Engineer: The target is an aminomethyltransferase beta-barrel domain-containing protein from Micrococcales: MGTDTKTNTVTIGTAELLGVNVIVGDHARWCGPAPEGEVDVLAQVRAHGEQYRAKAWAQGEDLHVHLSESIRGVAPGQSVVLYDDTRVIGSATISSTDRIKRKRPCPQGRRPFRTSR

The starting antibody Fv, numbered sequentially along each chain, is: VH: QVQLQQPGAELVKPGASVKLSCKASGYTFTDYAMHWVKQRPGHGLEWIGEIYPEDGETNYNEKIQKKATLTADKSSSTAFMQLSSLTSEDSAVYYCARAGFQDDLDVWGAGTTVTVSS VL: DILLTQSPAILSVSPGERVSFSCRASQSVDIELHWYQQRTNGSPRLLIKYKRYLASGIPSRFSGSGSGTDFTLSINSVESEDIANYYCQQDDSYPYTFGSGTKLEIK

In silico complex, binder last:
């Protein structure tokens, strides 16, 4: 926990080090009809990587994915894949990302907001 | 279907108190914060405060804290706002609104019109 | 308190025209700026969250942009159903605040 004496290290930490919780993808592809409105999904960015709880919706050819927690290692050009349980329901190519500040950890039943991964 | 149900109107006398209800349905009540917003004609929208139903934690707009007390009843999935010592300046529409997955106010009640009149 | 100044108070445009609503914050609110529509006798409706993200179910003619202090809501082709008041709101710091609003009228 002695990170206070390393202010310069923490200050030069970039958005990549803090992670993102918003993903916008383009060229969305759906395994059936595009969903109407918001859907609860699991989102995965890398093959064989972790799946994260998210809300997602289609907007034209764009896919919006808003994650319950911040994740690192997300970059434009990668794919985001959406799951309903174990079934793939859609995917897109990541075009942009963002990080929204949270006032309190997300009150998920099993897992609260993760601080670092 | 996420819904917030509010009574349409309350008529109260100056100096009295009123307790406004906001009944939530279609989602897990304790997973999301509930906000309250006041709207007087000609004055726009004013944030009153928020409550986290899971543990009852509240944050108030300091201008309004002496007027409003926020509570939540988990068993009935209902948020409450009590307004005390009412004056004509408290005549307004009062909305409850749920903070969404990411803290934006994504679902709003229809509002309760409070009229403070002799 | 962070003051959100909306200008102008009234926008009057013809159907099909592009319109832009301005919201200026007295200090940076980062991306923590939201836009709401309120039709006469209606409740506020979330349009744009976090500066630029379209809320679920909102038509793509709406868009948002801006910086930490200067934000814009745009409608690229105004329709008659867009007659309403429009409010910005910040949740960067307590107390949360709303702008004074801009009324959209159709000529």
């Amino acid at each position: 926990m002695g990170t206070d004496t390393k202010t310069n290290t923490v200050t030069i930490g970039t958005a990549e080090l803090l992670g993102v919780n918003v993903i916008v993808g383009d060229h969305a592809r759906w395994c059936g009809p595009a969903p109407e409105g918001e859907v609860d999904v699991l989102a995965q960015v890398r093959a064989h990587g972790e799946q994260y709880r998210a809300k997602a919706w289609a907007q034209g050819e764009d896919l919006h994915v808003h994650l319950s927690e911040s994740i690192r290692g997300v970059a434009p050009g990668q794919s985001v894949v959406l799951y309903d349980d174990t079934r793939v329901i859609g995917s897109a190519t990541i075009s942009s990302t963002d990080r929204i500040k949270r006032k309190r950890p997300c009150p998920q039943g099993r897992r609260p907001f993760r601080t670092s991964r | 279907q996420v819904q917030l149900q509010q009574p349409g109107a309350e008529l109260v006398k100056p100096g009295a108190s009123v307790k406004l209800s906001c009944k939530a349905s279609g989602y897990t009540f304790t997973d999301y914060a509930m906000h309250w917003v006041k709207q007087r004609p000609g004055h726009g929208l004013e944030w009153i405060g928020e409550i986290y139903p899971e543990d009852g934690e509240t944050n108030y707009n300091e201008k309004i804290q002496k007027k409003a007390t926020l509570t939540a009843d988990k068993s009935s999935s209902t948020a409450f706002m009590q307004l005390s010592s009412l004056t004509s300046e408290d005549s307004a529409v009062y909305y409850c609104a749920r903070a969404g997955f990411q803290d934006d106010l994504d679902v709003w009640g229809a509002g309760t019109t409070v009229t403070v009149s002799s | 308190d962070i003051l959100l100044t909306q200008s102008p108070a009234i926008l009057s445009v013809s159907p099909g025209e592009r319109v832009s609503f301005s919201c200026r914050a007295s200090q940076s609110v980062d991306i923590e700026l939201h836009w709401y529509q309120q039709r006469t006798n209606g409740s506020p409706r979330l349009l744009i969250k976090y500066k630029r993200y379209l809320a679920s179910g909102i038509p793509s003619r709406f868009s948002g942009s801006g910086s930490g202090t200067d934000f814009t809501l745009s409608i690229n082709s105004v329709e008659s159903e867009d007659i309403a008041n429009y409010y910005c709101q910040q949740d960067d710091s307590y107390p949360y605040t709303f702008g004074s609003g801009t009324k959209l009228e159709i000529k």

Analyst: All structures and outcomes here come from prediction rather than measurement.

Engineer: Does heavy p.Tyr52Phe + light p.Tyr53Arg + light p.Ser93Ala leave affinity intact?

Analyst: No, predicted affinity drops sharply. Originally, light Tyr53 lies against target Val22, Val24 and His66 and hydrogen-bonds to target Asp98. Heavy Tyr52 rests on target Arg104, while light Ser93 grazes target Lys103. Charged arginine may suit the valines poorly, but the mutant has no reliable pose, and no mutation can be blamed alone.

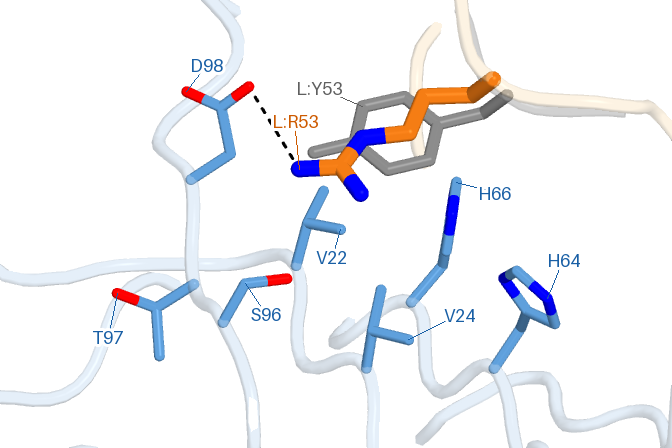
Light p.Tyr53Arg is shown with the old side chain gray, the new one orange, and target residues including Val22, Val24 and Asp98 blue. Dashes in these pictures mark polar contacts in a single prediction; a bond that most other predictions lack is treated as absent in the text.

Engineer: If heavy p.Asp31Phe + light p.Asp30Trp + light p.Ser56His were the only differences, would binding remain the same?

Analyst: No, it is predicted to decrease greatly. Heavy Asp31 skims target Pro107, light Asp30 has no lasting partner, and light Ser56 sits against target Glu38. The mutant cannot be placed confidently. Losing two acids might weaken attraction to the target's basic loop.

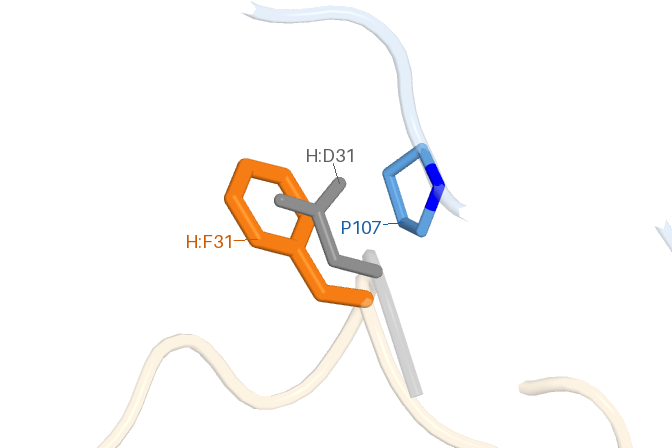
Heavy p.Asp31Phe is shown with target Pro107.

Engineer: Assess whether heavy p.Asp55Gly + heavy p.Asp103Ser + light p.Tyr53Arg damages binding.

Analyst: It does; modelled binding suffers badly. In the parent sequence, heavy Asp55 forms a salt bridge with target Arg104, and heavy Asp103 hydrogen-bonds to the backbone of target Lys103. Both acids go, along with the light Tyr53 ring. Any of these losses could matter, and the new contacts are uncertain.

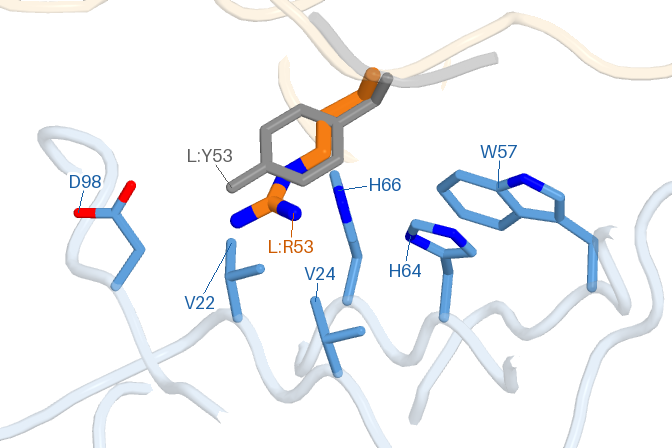
Light p.Tyr53Arg is shown with target Val22, Val24, His66 and Asp98.

Engineer: Verdict on heavy p.Phe101Ile + heavy p.Gln102Leu + heavy p.Asp104Glu?

Analyst: Predicted to be neutral, so the parent sequence stays. Isoleucine keeps phenylalanine's contacts with target Lys55, Leu67 and Ser68, exchanging Cys106 for Ala54 and His66. Leucine gives up glutamine's hydrogen bond to target His66 but nestles among target Asn21, His66 and Ile100, perhaps an even trade. Neither acid at heavy 104 steadily engages the target.

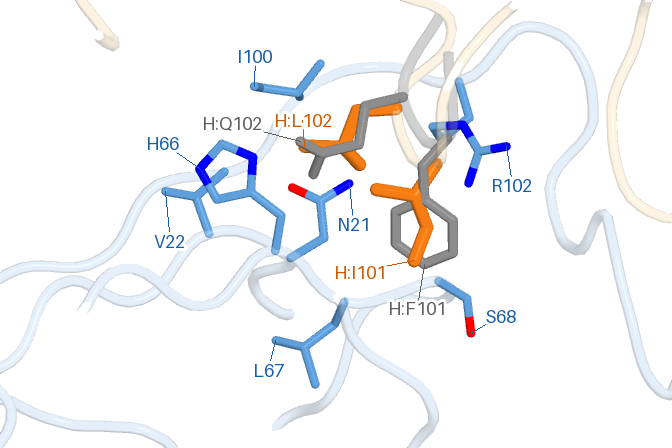
Heavy p.Phe101Ile + heavy p.Gln102Leu is shown with target Asn21, His66, Leu67 and Ile100.

Engineer: Does light p.Asp30Gln + light p.Leu54Glu + light p.Ser56Asn leave affinity intact?

Analyst: No, computed affinity falls steeply. Light Asp30 has no regular contact, light Leu54 brushes target Trp57 and Gln59, and light Ser56 meets target Glu38. A new acid near Glu38, or a bulkier replacement for serine, could be unfavorable, but there is no dependable pose to check.

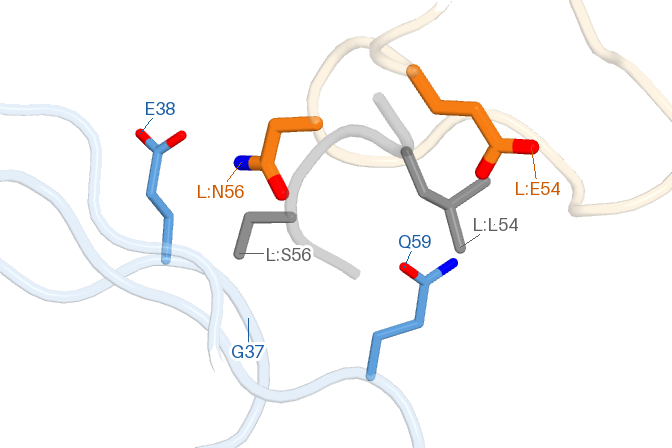
Light p.Leu54Glu + light p.Ser56Asn is shown with target Gly37, Glu38 and Gln59.

Engineer: With only heavy p.Tyr52Asp + light p.Asp30Gln + light p.Glu32Ala, would binding remain the same?

Analyst: No, a large decrease is predicted. This step removes the heavy Tyr52 ring from target Arg104. It also removes light Glu32, which lies along target Lys101 and hydrogen-bonds to its backbone. Alanine's side chain cannot make that bond, a possible cause, though the mutant's placement is unresolved.

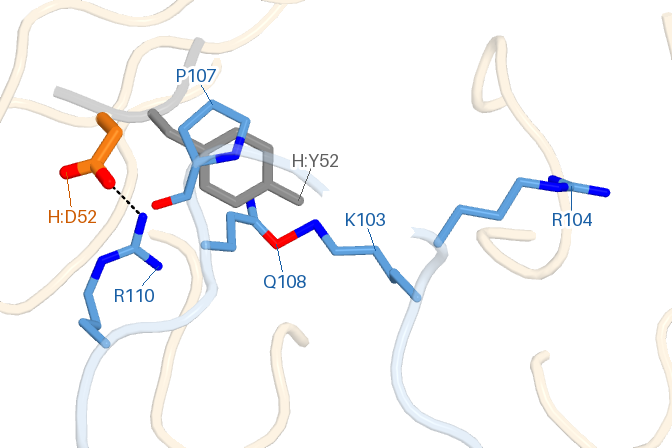
Heavy p.Tyr52Asp is shown with target Lys103, Arg104 and Pro107.

Engineer: Assess whether light p.Glu32Thr + light p.Tyr53Lys damages binding.

Analyst: It does; predicted binding suffers severely. The acid beside target Lys101 and the ring over target Val22 and Val24 both go, and no trustworthy pose emerges. Lysine, like arginine, may be a poor cover for those valines, but neither appears at light 53 without other mutations.

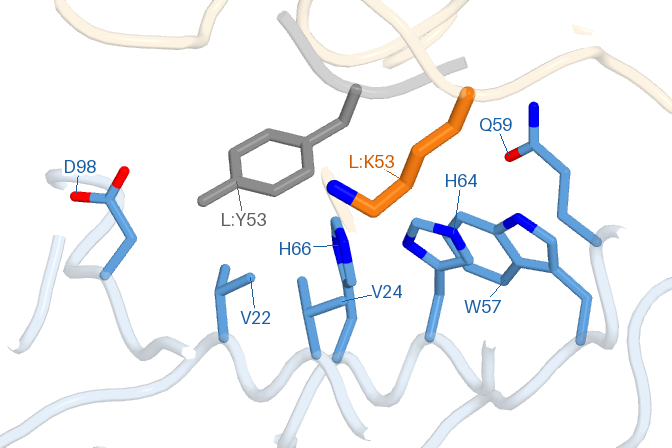
Light p.Tyr53Lys is shown with target Val22, Val24, His66 and Asp98.

Engineer: Verdict on light p.Asp92Gly + light p.Ser93Val + light p.Tyr96Arg?

Analyst: Detrimental, by prediction. All three original residues meet target Lys103: light Asp92 through a backbone hydrogen bond, light Tyr96 through packing, and light Ser93 only faintly. The new arrangement is uncertain, but removing an acid and adding arginine beside a lysine plausibly causes repulsion.

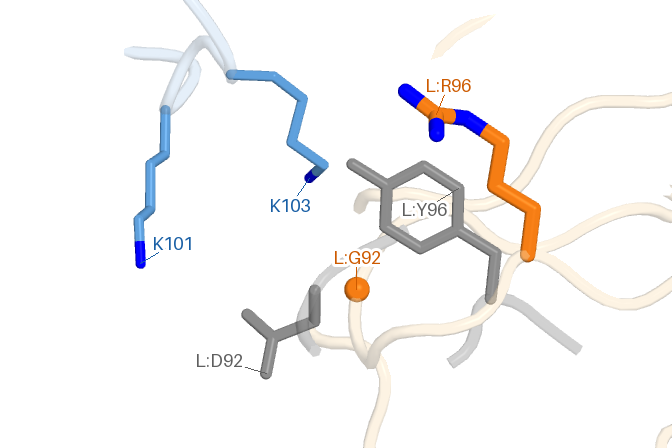
Light p.Asp92Gly + light p.Tyr96Arg is shown with target Lys101 and Lys103.

Engineer: Does heavy p.Tyr32Arg + light p.Ala55Glu leave affinity intact?

Analyst: Predicted affinity actually increases, and this becomes the parent sequence. The old residues make little or no contact. Now heavy Arg32 sits near target Lys55 and light Glu55 near target Glu38, like-charge pairings that do not explain the gain. The effect may be indirect: heavy Gln102 reaches target Ile100 and trades a hydrogen bond with target His66 for one with Arg102.

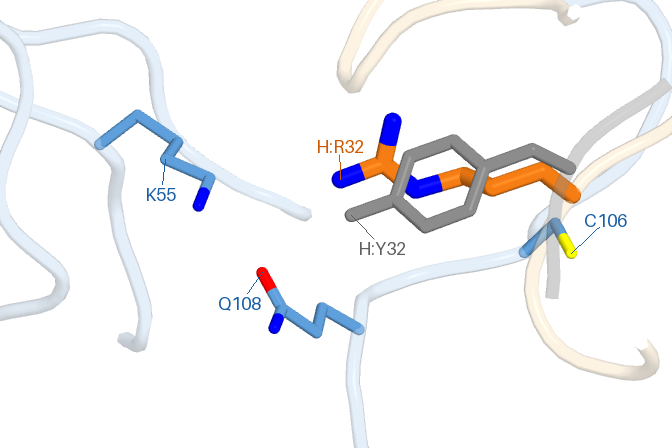
Heavy p.Tyr32Arg is shown with target Lys55, Cys106 and Gln108.

Engineer: If heavy p.Asp31Gln + heavy p.Asp55Tyr + light p.Asp92Asn were the only differences from that parent sequence, would binding remain the same?

Analyst: No, it is expected to decrease. Heavy 31 leaves target Gln108, heavy 55 loses its salt bridge to target Arg104, and light 92 keeps hydrogen bonding but no salt bridge to target Lys101. The pose shifts, breaking hydrogen bonds to target Arg102. This basic loop appears to favor acidic partners.

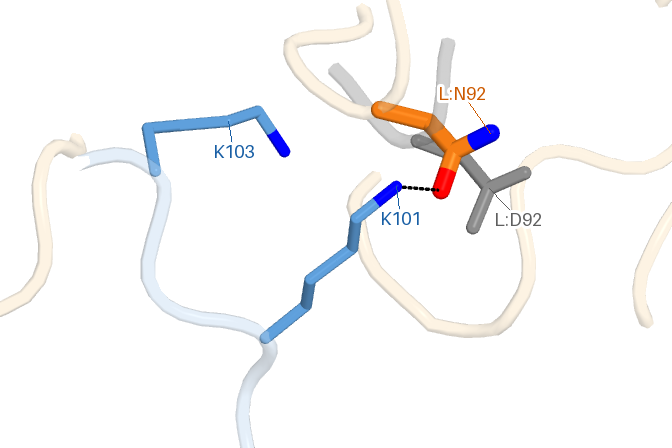
Light p.Asp92Asn is shown with target Lys101 and Lys103.

Engineer: Assess whether heavy p.Phe101Ile + heavy p.Gln102Leu + light p.Leu54Pro damages binding.

Analyst: It doesn't; modelled binding improves, and all three carry forward. Heavy Ile101 covers the same patch as phenylalanine, target Ala54, Lys55, His66, Leu67 and Ser68. Heavy Leu102 fits against target Asn21, His66 and Ile100, although both positions lose hydrogen bonds. Light 54 moves from target Gln59 to His64. As the pose shifts, light Glu32 leaves target Lys101 to pair with Lys103, and light Ser56 bonds to the backbone of target Glu38.

The heavy pair also occurs in an earlier neutral step, so proline may help by constraining its loop. However, the parent sequence differs too, leaving the credit unassigned.

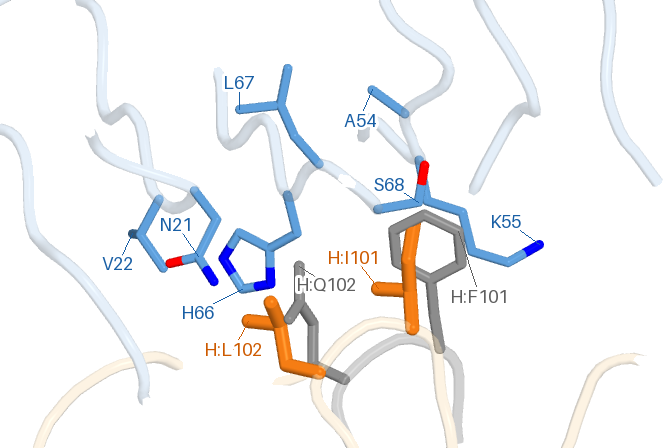
Heavy p.Phe101Ile + heavy p.Gln102Leu is shown with target Asn21, Ala54, Lys55 and His66.

Engineer: Verdict on heavy p.Glu57Asp + light p.Lys49Ile?

Analyst: Strongly detrimental in the prediction. Heavy Glu57 forms a salt bridge with target Arg104, which the shorter aspartate scarcely reaches. Light Lys49, a framework residue, hydrogen-bonds to target His66, whereas isoleucine only leans on it. Light Glu32 also loses target Lys103. A new bridge from light Glu55 to target Lys55 apparently cannot compensate.

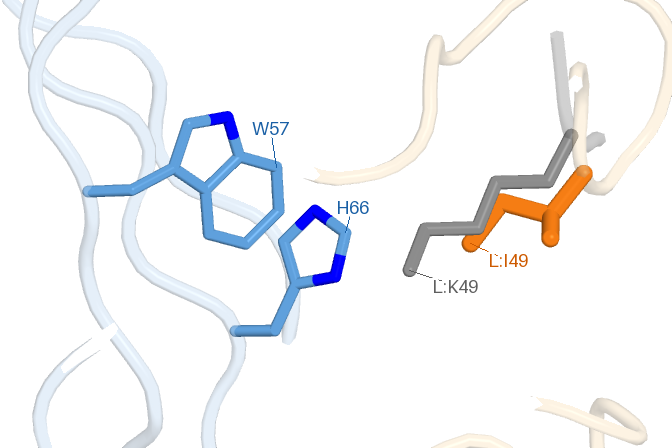
Light p.Lys49Ile is shown with target Trp57 and His66.

Engineer: Does heavy p.Glu54Asp + light p.Lys51Val + light p.Tyr94Lys leave affinity intact?

Analyst: Computed affinity actually rises, and these mutations join the parent sequence. Heavy Glu54 has by now lost its starting salt bridge to target Arg104, and aspartate restores it. Neither light position has a steady contact before or after, and light Ile31 leaves target Ile100. The bridge is a plausible explanation, though this step does not isolate it.

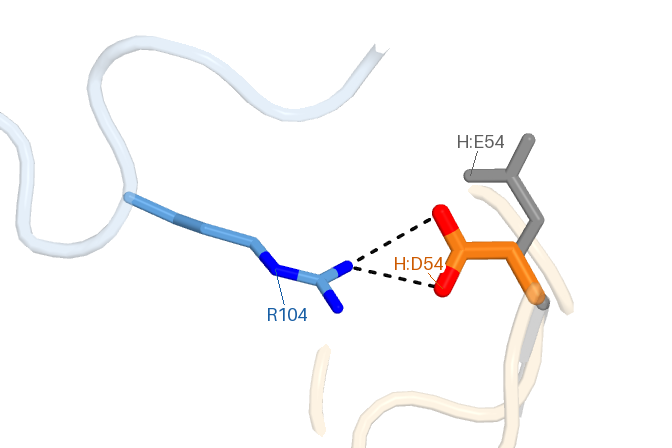
Heavy p.Glu54Asp is shown with target Arg104.

Engineer: With only heavy p.Asp104Glu + heavy p.Leu105Ile, would binding remain the same?

Analyst: Yes, predicted binding is about the same, and neither is kept. Both mutations preserve side-chain character at positions with no persistent target contact before or after, which probably explains the tolerance.

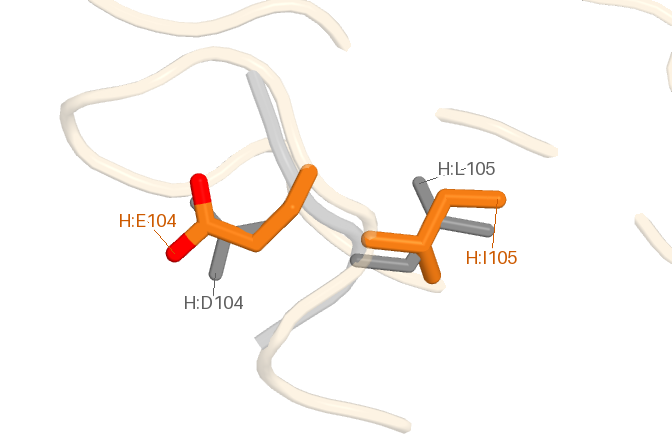
Heavy p.Asp104Glu + heavy p.Leu105Ile is shown with no target residue close enough to draw.

Engineer: Assess whether heavy p.Asp104Glu + light p.Glu32Asp damages binding.

Analyst: It doesn't; modelled binding is stable, and the parent sequence stays. Heavy 104 remains unengaged, while light Asp32 retains glutamate's salt bridge to target Lys103. Either length of acid seems to reach this lysine.

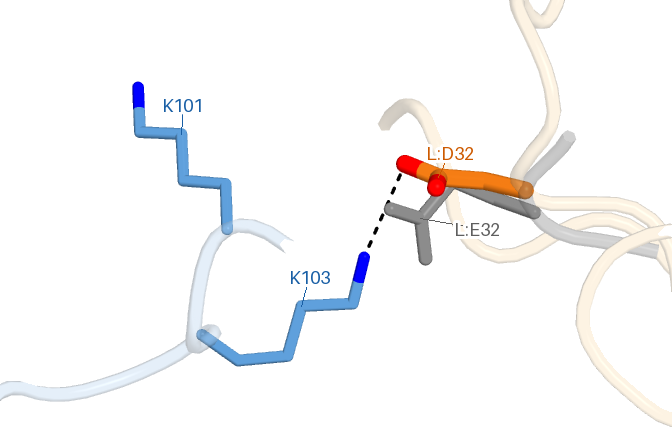
Light p.Glu32Asp is shown with target Lys101 and Lys103.

Engineer: Verdict on heavy p.Asp55Gly + heavy p.Ile101Asn + light p.Asp91Gln?

Analyst: Predicted to be highly detrimental. Heavy 55 loses its salt bridge to target Arg104, and light 91 keeps only a backbone hydrogen bond to target Lys103, losing packing and charge pairing. Polar heavy Asn101 gains a backbone hydrogen bond to target Arg102 but abandons isoleucine's whole patch. Each loss could contribute.

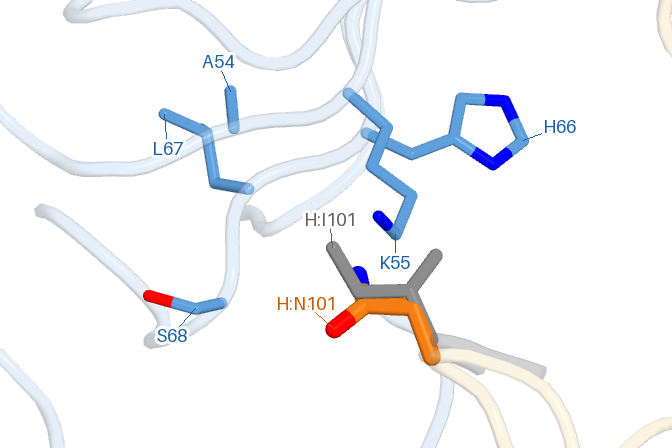
Heavy p.Ile101Asn is shown with target Ala54, Lys55, His66, Leu67 and Ser68.

Engineer: Which design is best overall?

Analyst: The one carrying heavy p.Tyr32Arg + p.Glu54Asp + p.Phe101Ile + p.Gln102Leu and light p.Lys51Val + p.Leu54Pro + p.Ala55Glu + p.Tyr94Lys. Its predicted binding is far better than the start's, with moderate confidence in the interface. Its sequence is: VH: QVQLQQPGAELVKPGASVKLSCKASGYTFTDRAMHWVKQRPGHGLEWIGEIYPDDGETNYNEKIQKKATLTADKSSSTAFMQLSSLTSEDSAVYYCARAGILDDLDVWGAGTTVTVSS VL: DILLTQSPAILSVSPGERVSFSCRASQSVDIELHWYQQRTNGSPRLLIKYVRYPESGIPSRFSGSGSGTDFTLSINSVESEDIANYYCQQDDSKPYTFGSGTKLEIK

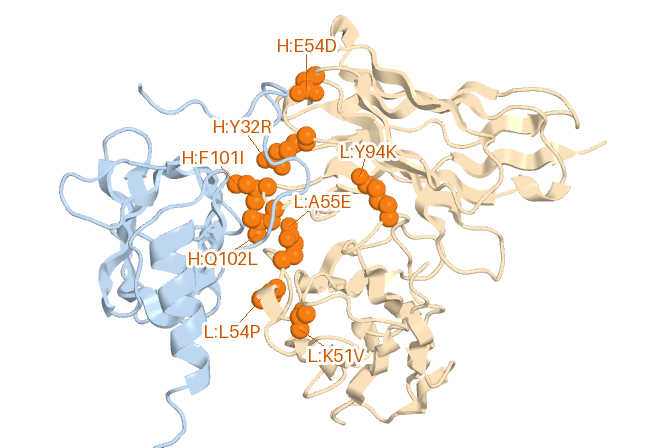
The whole final complex shows the target pale blue, the binder pale orange, and side chains differing from the start as orange spheres.

Engineer: What does this target want from a binder?

Analyst: The predictions favor acids around its basic loop. Heavy Asp54, Asp55 and Glu57 surround target Arg104, supported by the heavy Tyr52 ring. Heavy Asp103 pairs with target Arg102, while light Asp91 and either acid at light 32 pair with target Lys103.

On the strands, they favor hydrophobic side chains at heavy 101 and 102 around target His66, a hydrogen bond to that histidine from light Lys49, and light Tyr53 over target Val22 and Val24. Nearby, light Pro54 meets target His64, and small light Ser56 fits beside target Glu38.

They disfavor stripping acids from around the basic loop, shortening heavy Glu57, placing a positive charge at light 53, or making heavy 101 polar. Because every step combines mutations, these preferences for individual positions remain inferences.